User: The target is an AraC effector-binding domain-containing protein from Jeotgalibacillus.

Target sequence: MNVTIENATFHLIGLTGKSLFKDFGHEVPSLASRFLRRISEIPVHTGVEAGIYEPYNPNKVHGLFHVGILTEKKPSFVPDGLTMIEVSGRYAVGTGKMSSISEVHQQLNDWITSKGHIRSDKDYIIETYHPEPDGERVTIYLPLQLRN

Starting minibinder: QDKIERRLKRRFYKRLYFYEQDGSDELLEEIIDFTEEVLEEYDDEELYELFKEEIEKALEKRKR

In silico complex, binder last:
């Protein structure tokens, strides 16, 4: 897997949820389905769906998550009941098949450690979803601790 | 169909990933029920068998 380091900024219009980290597997896809039913209310966007998640932290039981669609610029209008979020950071970035999402996460974590970087335990993780003719690819942005 | 299959796969692999990260038994049940839905509602036997195989792999990763 090819890994790059990128400074990036994401603008997302979507829905925000909060749950136990153990419940993300239920809550995140459910929220994504709710957002999809409203996506037509957003006339200008990149077409790239994304998920943005607080990382697991042993000192916390609950985490925030956001599901939605990326825009290139801060939107001038946010439909009632949807939210807008802007997230910036320095990331280790990797891409793979949707069916290999666990492996992409694992290889990114291994790469980060092998290069002597430190993954942030407080900044958001970003996943972006990219349809292809024969499937879907996921790009994962793992935030790096700024530092030293 | 490609759009539908893509959405089914995304939902499945996202849930399975979260399950592997210490998800609940309730989440596993949801994944199994969703997999049955693929056969019952979408009549997609090939995808159903693929998802069943992936569930077994995830159970092995979680350890007995």
């Amino acid at each position: 897997m090819n890994v790059t380091i990128e400074n990036a900024t994401f603008h997302l219009i979507g829905l925000t949820g909060k749950s136990l980290f153990k419940d993300f597997g239920h809550e995140v896809p459910s929220l994504a389905s709710r957002f999809l039913r409203r996506i037509s209310e957003i006339p200008v966007h990149t077409g790239v769906e994304a998920g943005i998640y607080e990382p697991y932290n042993p000192n916390k039981v609950h985490g925030l998550f956001h599901v939605g669609i990326l825009t290139e610029k801060k939107p001038s209008f946010v439909p009632d009941g949807l939210t807008m979020i802007e997230v910036s950071g320095r990331y280790a970035v990797g891409t793979g098949k949707m069916s290999s999402i666990s492996e992409v996460h694992q290889q990114l974590n291994d790469w980060i450690t092998s290069k002597g970087h430190i993954r942030s335990d407080k900044d958001y993780i970003i996943e972006t979803y990219h349809p292809e003719p024969d499937g879907e690819r996921v790009t994962i942005y793992l935030p790096l601790q700024l530092r030293n | 169909q490609d759009k539908i299959e893509r959405r089914l796969k995304r939902r499945f692999y996202k849930r399975l990933y979260f399950y592997e990260q210490d998800g609940s038994d309730e989440l596993l049940e949801e994944i199994i029920d969703f997999t049955e839905e693929v056969l019952e509602e979408y009549d997609d036997e090939e995808l159903y068998e693929l998802f069943k195989e992936e569930i077994e792999k995830a159970l092995e990763k979680r350890k007995r």

Reply: All structures and binding effects here are computed, and none has been tested experimentally.

User: Binder Phe18 rests against target Phe24, Gly25 and Val28, and binder Leu27 against Gly25. How would you describe the impact of Phe18Asp + Leu27Lys?

Reply: Negative, most likely. Asp18 only grazes Gly25, while Lys27 hydrogen-bonds to the backbone of target Lys22. A small carboxylate probably cannot replace a ring on this nonpolar patch, though neither substitution is isolated.

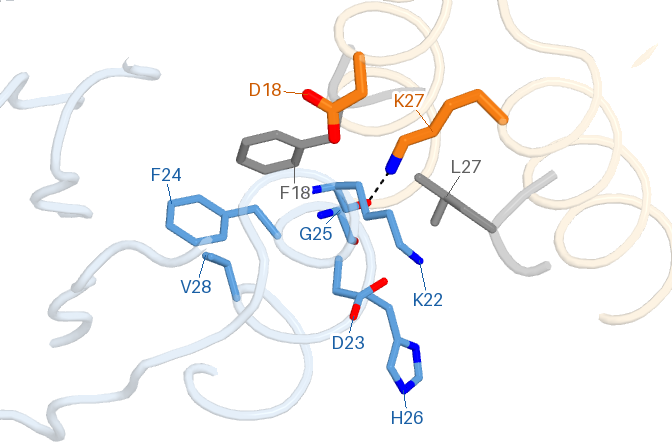
Phe18Asp + Leu27Lys near target Phe24, Gly25 and Val28, with old side chains gray, new ones orange and target residues blue. Throughout, dashed lines are the polar contacts of just the one model drawn; the description keeps to bonds found in a majority of the models.

User: Arg6 and Arg7 pair with target Glu136 and Glu49; Glu20 and Glu30 hydrogen-bond to target Ser102 and His26. What is the impact of Arg6Ala + Arg7Tyr + Glu20Ala + Glu30Asp?

Reply: Predicted binding strength falls sharply. No reliable pose emerges, perhaps because several polar contacts go at once.

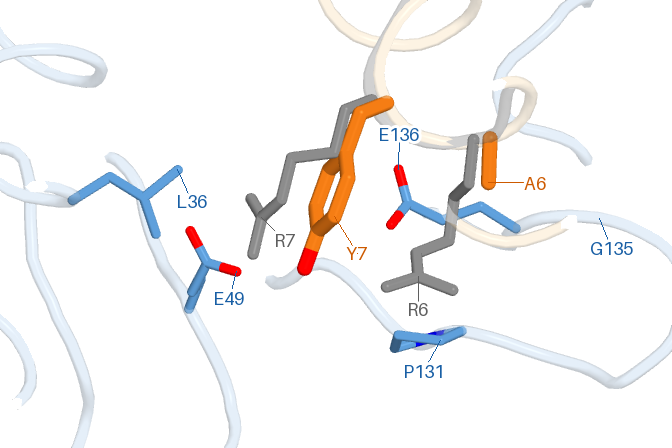
Arg7Tyr and Arg6Ala, laid onto the earlier pose, near target Glu49 and Glu136.

User: Lys14 pairs with target Glu127, and Asp22 skims target Lys22. With Arg6Pro + Lys14Arg + Glu20Lys + Asp22Asn, how would the binder fare?

Reply: Likely far worse than the incumbent, with no dependable pose. Proline could disrupt the first helix, but the cause is unresolved.

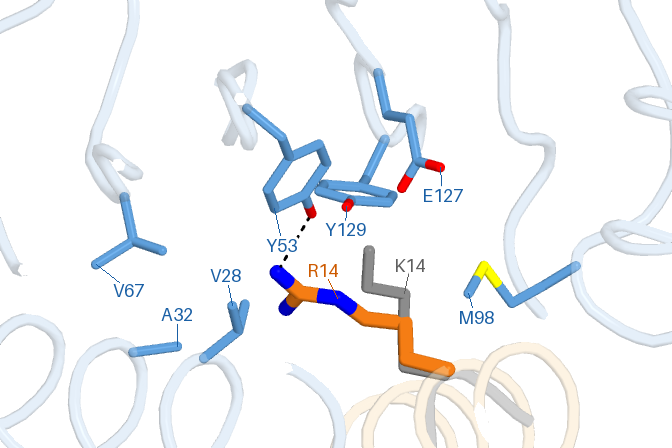
Lys14Arg near target Tyr53, Glu127 and Tyr129.

User: Tyr17 contacts target Ile101 and Ser102 and hydrogen-bonds to His105. Does Lys14Arg + Tyr17Phe retain, exceed or fall short of the incumbent's binding?

Reply: It is predicted to retain it. Arg14 keeps the Glu127 salt bridge, and Phe17 lies against Ser102 and His105, suggesting the hydroxyl is dispensable. The incumbent stays.

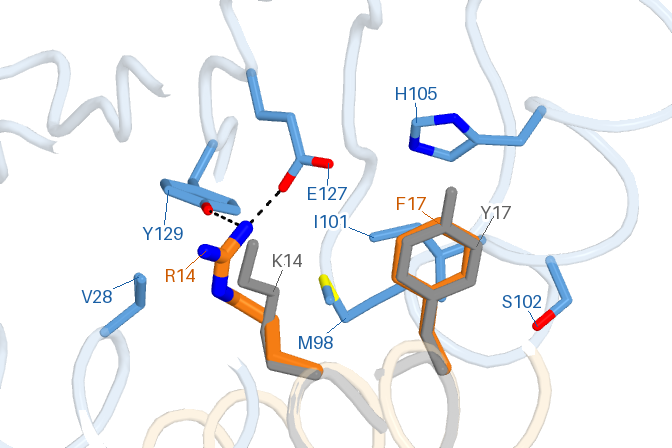
Lys14Arg + Tyr17Phe near target His105, Glu127 and Tyr129.

User: Arg15 touches target Pro29, while Glu26 has no lasting contact. What does Arg15Met + Glu26Arg do to the interaction?

Reply: It tightens the modeled interaction, making this variant the incumbent. Met15 still touches Pro29, Arg11 joins it, and Lys61 pairs with target Glu103, although Arg6 loses its salt bridge. Arg26 finds no stable partner. Methionine may suit proline's nonpolar ring, but the contacts do not settle the cause.

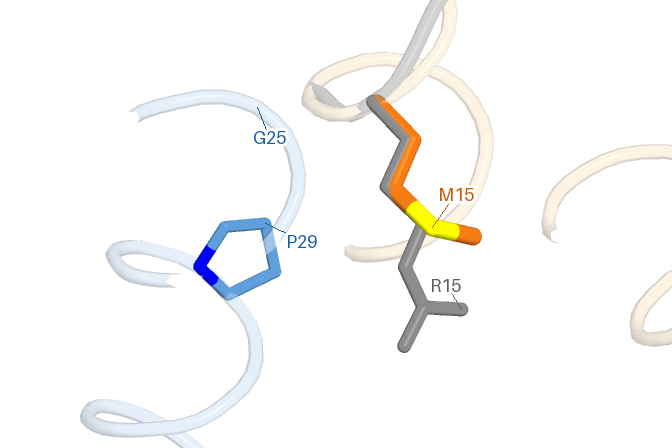
Arg15Met near target Gly25 and Pro29.

User: Arg7, Leu27, Glu30 and Lys61 meet target Glu49, Gly25, His26 and Glu103, respectively. Would Arg7Tyr + Leu27Met + Glu30Pro + Lys61Arg hold on more firmly?

Reply: No, much less firmly, by prediction. Tyr7 trades a salt bridge for a hydrogen bond, Met27 keeps Gly25, and Pro30 and Arg61 lose their partners. Lost charge pairing and a proline within the second helix may both contribute.

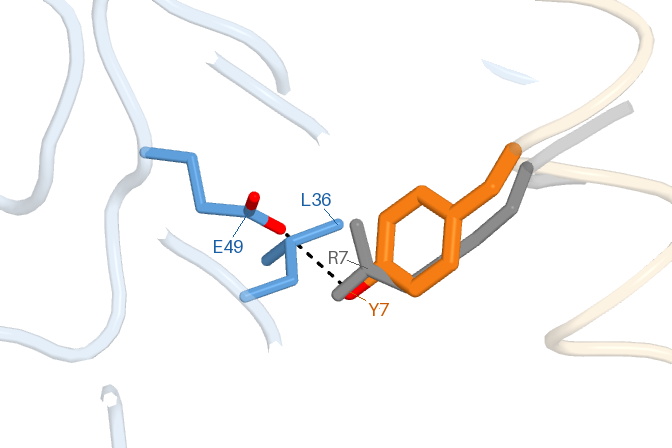
Arg7Tyr near target Leu36 and Glu49.

User: Arg6 lies against target Pro131 and Glu136, while Arg7, Lys14 and Lys61 pair with target glutamates. How would you describe Arg6Asp + Arg7Ile + Lys14Arg + Lys61Pro?

Reply: Strongly negative, most likely, with no trustworthy pose. Lys14Arg was tolerated earlier, so suspicion falls on the others, which strip positive charge facing an acidic surface.

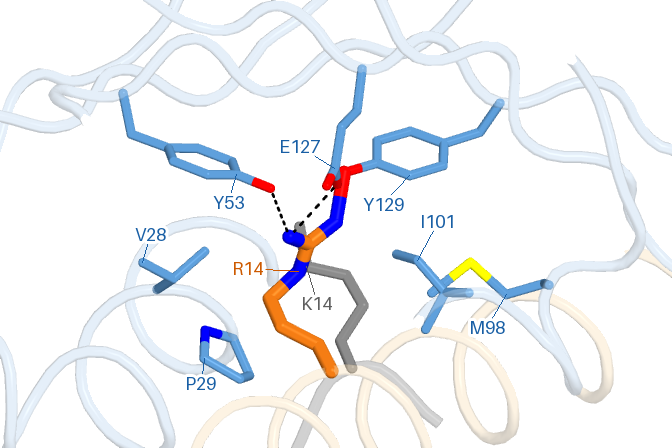
Lys14Arg near target Met98, Glu127 and Tyr129.

User: Gln1 has no regular partner; Arg6, Leu27 and Glu30 touch target Pro131, Gly25 and His26, respectively. What is the impact of Gln1Met + Arg6Ile + Leu27Thr + Glu30Ser?

Reply: Predicted binding strength increases, and this becomes the incumbent. Met1 touches target Gly135 and forms a backbone hydrogen bond with Pro133. Ile6, Thr27 and Ser30 keep their partners, Arg26 now pairs with target Asp23, and the Lys61 bridge disappears. Better contact at both ends of the site may explain the gain, which belongs to the whole set.

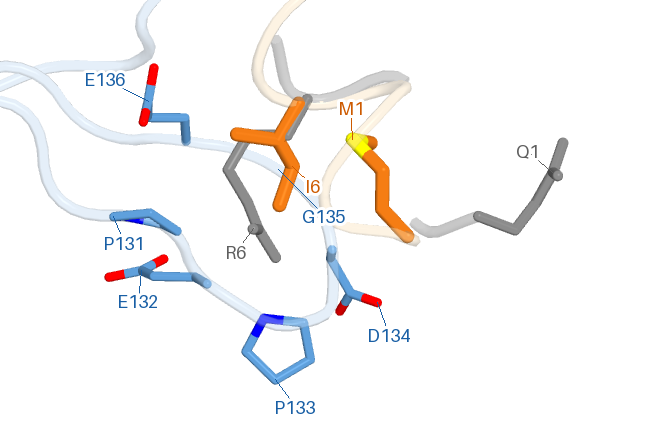
Arg6Ile and Gln1Met near target Pro131, Pro133, Gly135 and Glu136.

User: Tyr17 meets target Ser102 and His105, and Phe18 covers target Phe24, Gly25 and Val28. How would Tyr17Phe + Phe18Tyr fare?

Reply: Likely on par with the incumbent, which stays. Both rings keep these neighbors, and Phe17 adds target Ile101, so ring packing seems to matter more than hydroxyls.

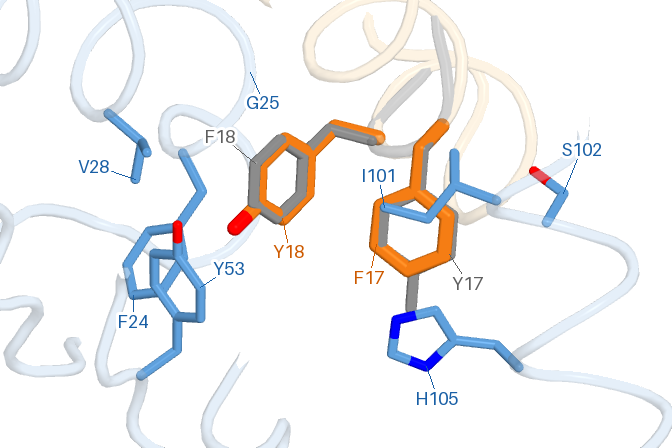
Phe18Tyr + Tyr17Phe near target Phe24, Val28 and His105.

User: Tyr17 hydrogen-bonds to target His105, while the binder's own Glu49 has no target partner. How does Tyr17Phe + Glu49Asp compare?

Reply: It is expected to match the incumbent without replacing it. Phe17 apparently packs well enough without that bond, and Asp49 stays off the interface.

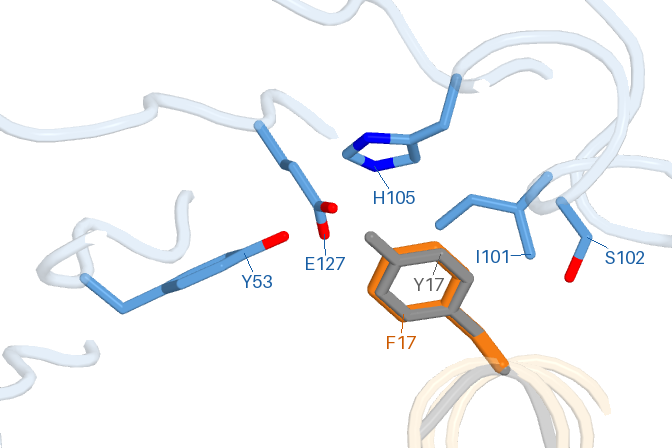
Tyr17Phe near target Ile101, Ser102 and His105.

User: Phe18 sits on the target's Phe24 patch, and Glu46 makes no lasting contact. What does Phe18Tyr + Glu46Gly do?

Reply: Nothing notable; the modeled interaction holds, as does the incumbent. Tyr18 covers the same patch, which seems to have room for a hydroxyl, and Gly46 remains uninvolved.

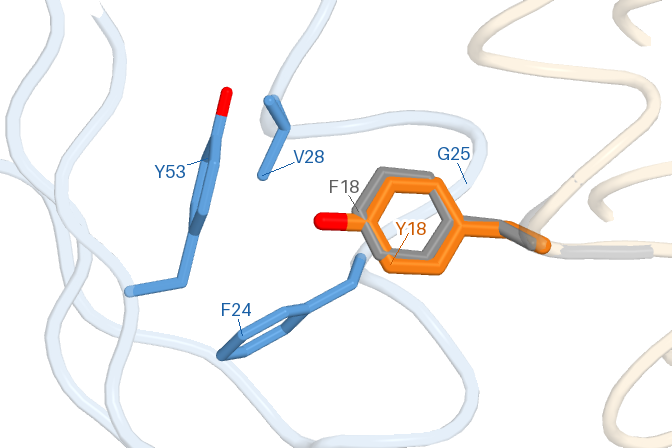
Phe18Tyr near target Phe24, Gly25 and Val28.

User: Arg7 pairs with target Glu49 and Arg26 with target Asp23 and Glu27, while Tyr17 and Phe18 supply rings. Would Arg7Leu + Tyr17Ala + Phe18Met + Arg26Glu grip more firmly?

Reply: No, the predicted grip is far weaker. Leu7 keeps only target Leu36, Ala17 only Ser102, and Met18 merely brushes its patch. Glu26 pairs with target Lys22 but sits near like-charged Asp23. Packing and charge losses probably combine.

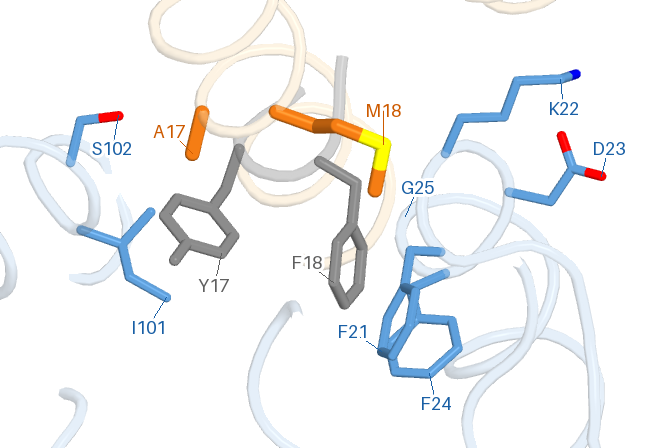
Phe18Met and Tyr17Ala near target Phe24, Gly25 and Ser102.

User: Phe18 touches target Phe24, Gly25 and Val28; Phe34 has no stable target contact. How would you describe Phe18Tyr + Phe34His?

Reply: Negligible, most likely, so the incumbent stands. Tyr18 again preserves the aromatic packing, and His34 gains no partner.

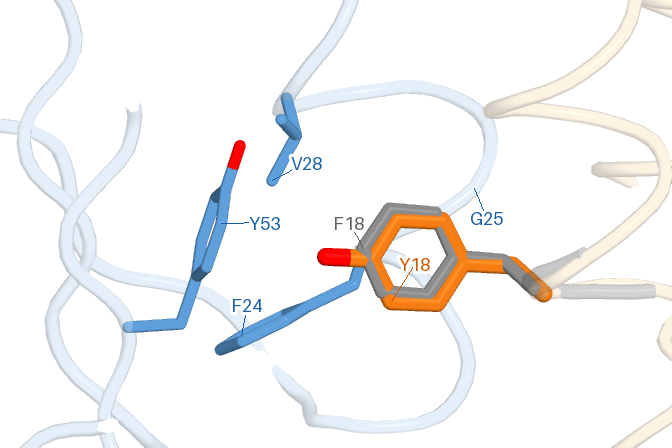
Phe18Tyr near target Phe24, Val28 and Tyr53.

User: Tyr17 rests on target Ser102 and His105, while Leu59 is off the interface. What is the impact of Tyr17Phe + Leu59Val?

Reply: Predicted binding strength is essentially unaffected, and the incumbent remains. Phe17 again seems an adequate stand-in, and Val59 makes no lasting target contact.

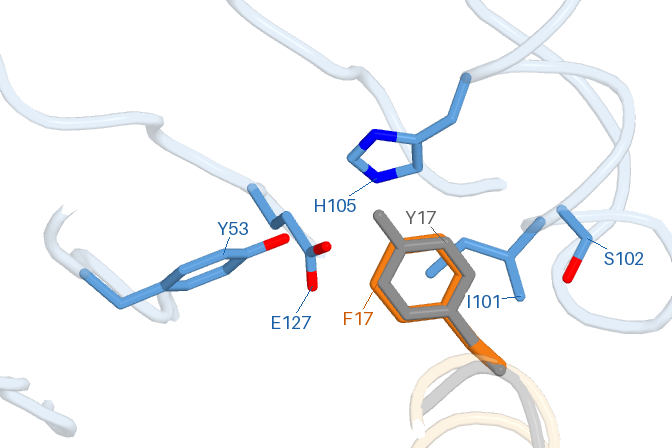
Tyr17Phe near target Ile101, Ser102 and His105.

User: Lys14 touches target Met98 and Tyr129 and pairs with Glu127; Glu20 hydrogen-bonds to target Ser102. How would Lys14Val + Glu20Gln fare?

Reply: Likely level with the incumbent, which is kept. Gln20 preserves the hydrogen bond, while Val14 makes only glancing contacts. The Glu127 salt bridge thus appears optional, perhaps because pairing barely repays the cost of shedding water.

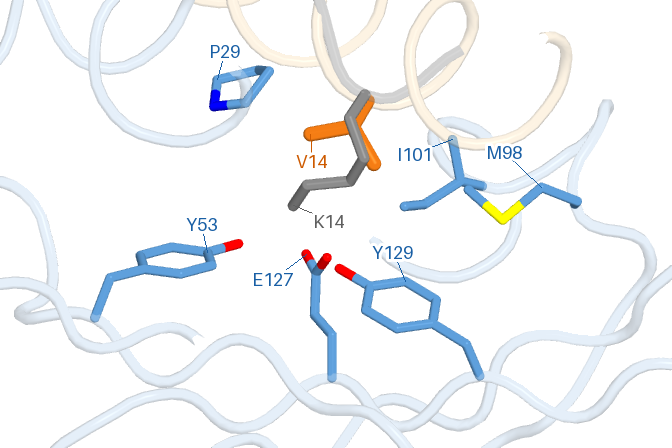
Lys14Val near target Met98, Glu127 and Tyr129.

User: Ile6, Tyr17, Thr27 and Ser30 contact target Pro131, His105, Gly25 and His26, respectively. How does Ile6Val + Tyr17Glu + Thr27Val + Ser30Gln compare?

Reply: It falls far short in the predictions. Val6 keeps its contacts, but Val27 leaves Gly25 and Gln30 loses the hydrogen bond. Glu17 still bonds to His105 yet approaches target Glu127, so repulsion may add to the cost of losing the ring.

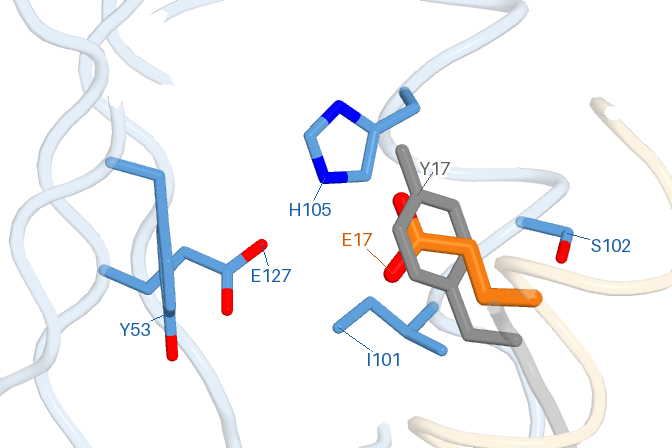
Tyr17Glu near target His105 and Glu127.

User: Arg11 touches target Pro29, and Arg26 bridges to target Asp23 and Glu27. What does Arg11Ser + Arg26Met do?

Reply: It loosens the modeled interaction. Ser11 hardly reaches Pro29, and Met26 keeps its packing but cannot form salt bridges. Either loss could be responsible.

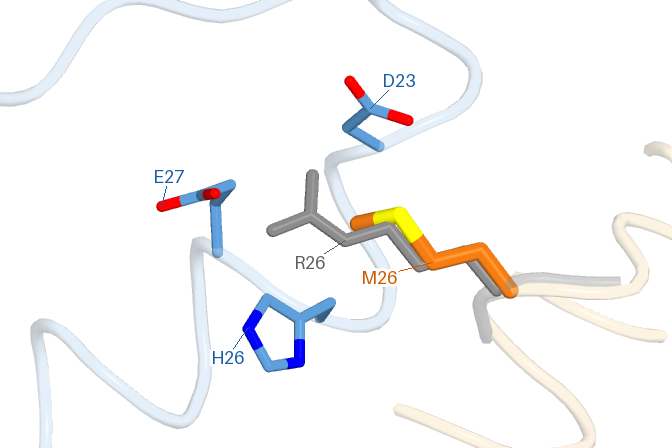
Arg26Met near target Asp23, His26 and Glu27.

User: Arg10 pairs with target Glu49 and Glu136, and Phe18 covers the nonpolar patch. Would Arg10Gln + Phe18Glu hold more firmly?

Reply: No, the computed hold is much weaker. Gln10 touches target Tyr129 and Glu136 without salt bridges, and Glu18 retains only target Gly25. Two likely anchors go together.

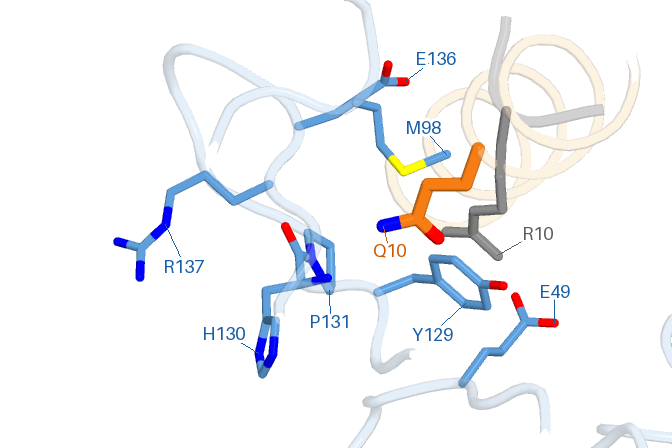
Arg10Gln near target Glu49, Tyr129 and Glu136.

User: Arg10 and Lys14 pair with target glutamates, Arg11 touches target Pro29, and Tyr17 meets target His105. How would you describe Arg10His + Arg11Glu + Lys14Glu + Tyr17Gln?

Reply: Strongly negative, most likely. The pose shifts and Ile6 loses its contacts. His10, Glu14 and Gln17 hydrogen-bond to target Glu136, Tyr53 and His105, and Glu11 still touches Pro29, but this apparently cannot offset making the helix more negative against an acidic surface.

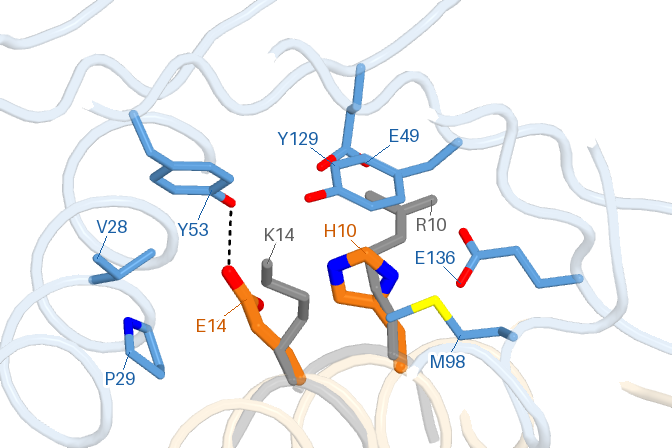
Arg10His and Lys14Glu near target Glu49, Tyr53 and Glu136.

User: Which design comes out best, and what does this target want?

Reply: The incumbent, carrying Gln1Met + Arg6Ile + Arg15Met + Glu26Arg + Leu27Thr + Glu30Ser, is predicted to bind far better than the start.

Its sequence is: MDKIEIRLKRRFYKMLYFYEQDGSDRTLESIIDFTEEVLEEYDDEELYELFKEEIEKALEKRKR

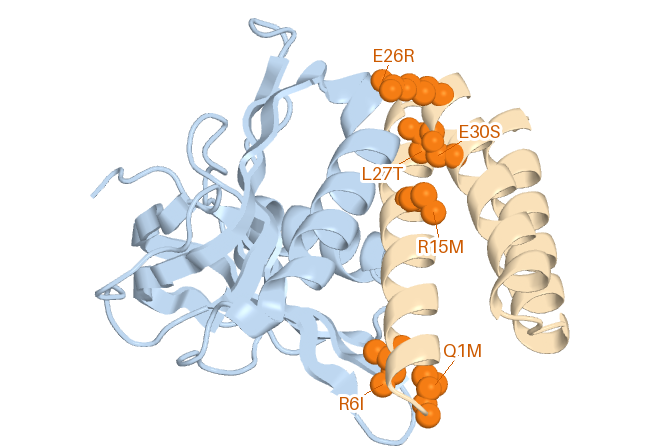
The final complex, with target pale blue, binder pale orange and changed side chains as orange spheres.

The predictions favor arginines at binder positions 7 and 10 facing target Glu49 and Glu136, and at 26 facing Asp23 and Glu27. They favor aromatic rings, phenylalanine or tyrosine, at 17 against target Ser102 and His105 and at 18 against Phe24, Gly25 and Val28.

Around that core, they favor nonpolar Met1 and Ile6 along the target's Pro131 to Glu136 stretch, Arg11 and Met15 on Pro29, and small polar Thr27 and Ser30 beside Gly25 and His26. Position 14 accepts lysine, arginine or valine, and position 20 glutamate or glutamine.

Since the substitutions come in groups, these roles are inferences. The predictions argue against removing the rings, placing acidic residues near the target's carboxylates, and putting prolines inside the binder's helices.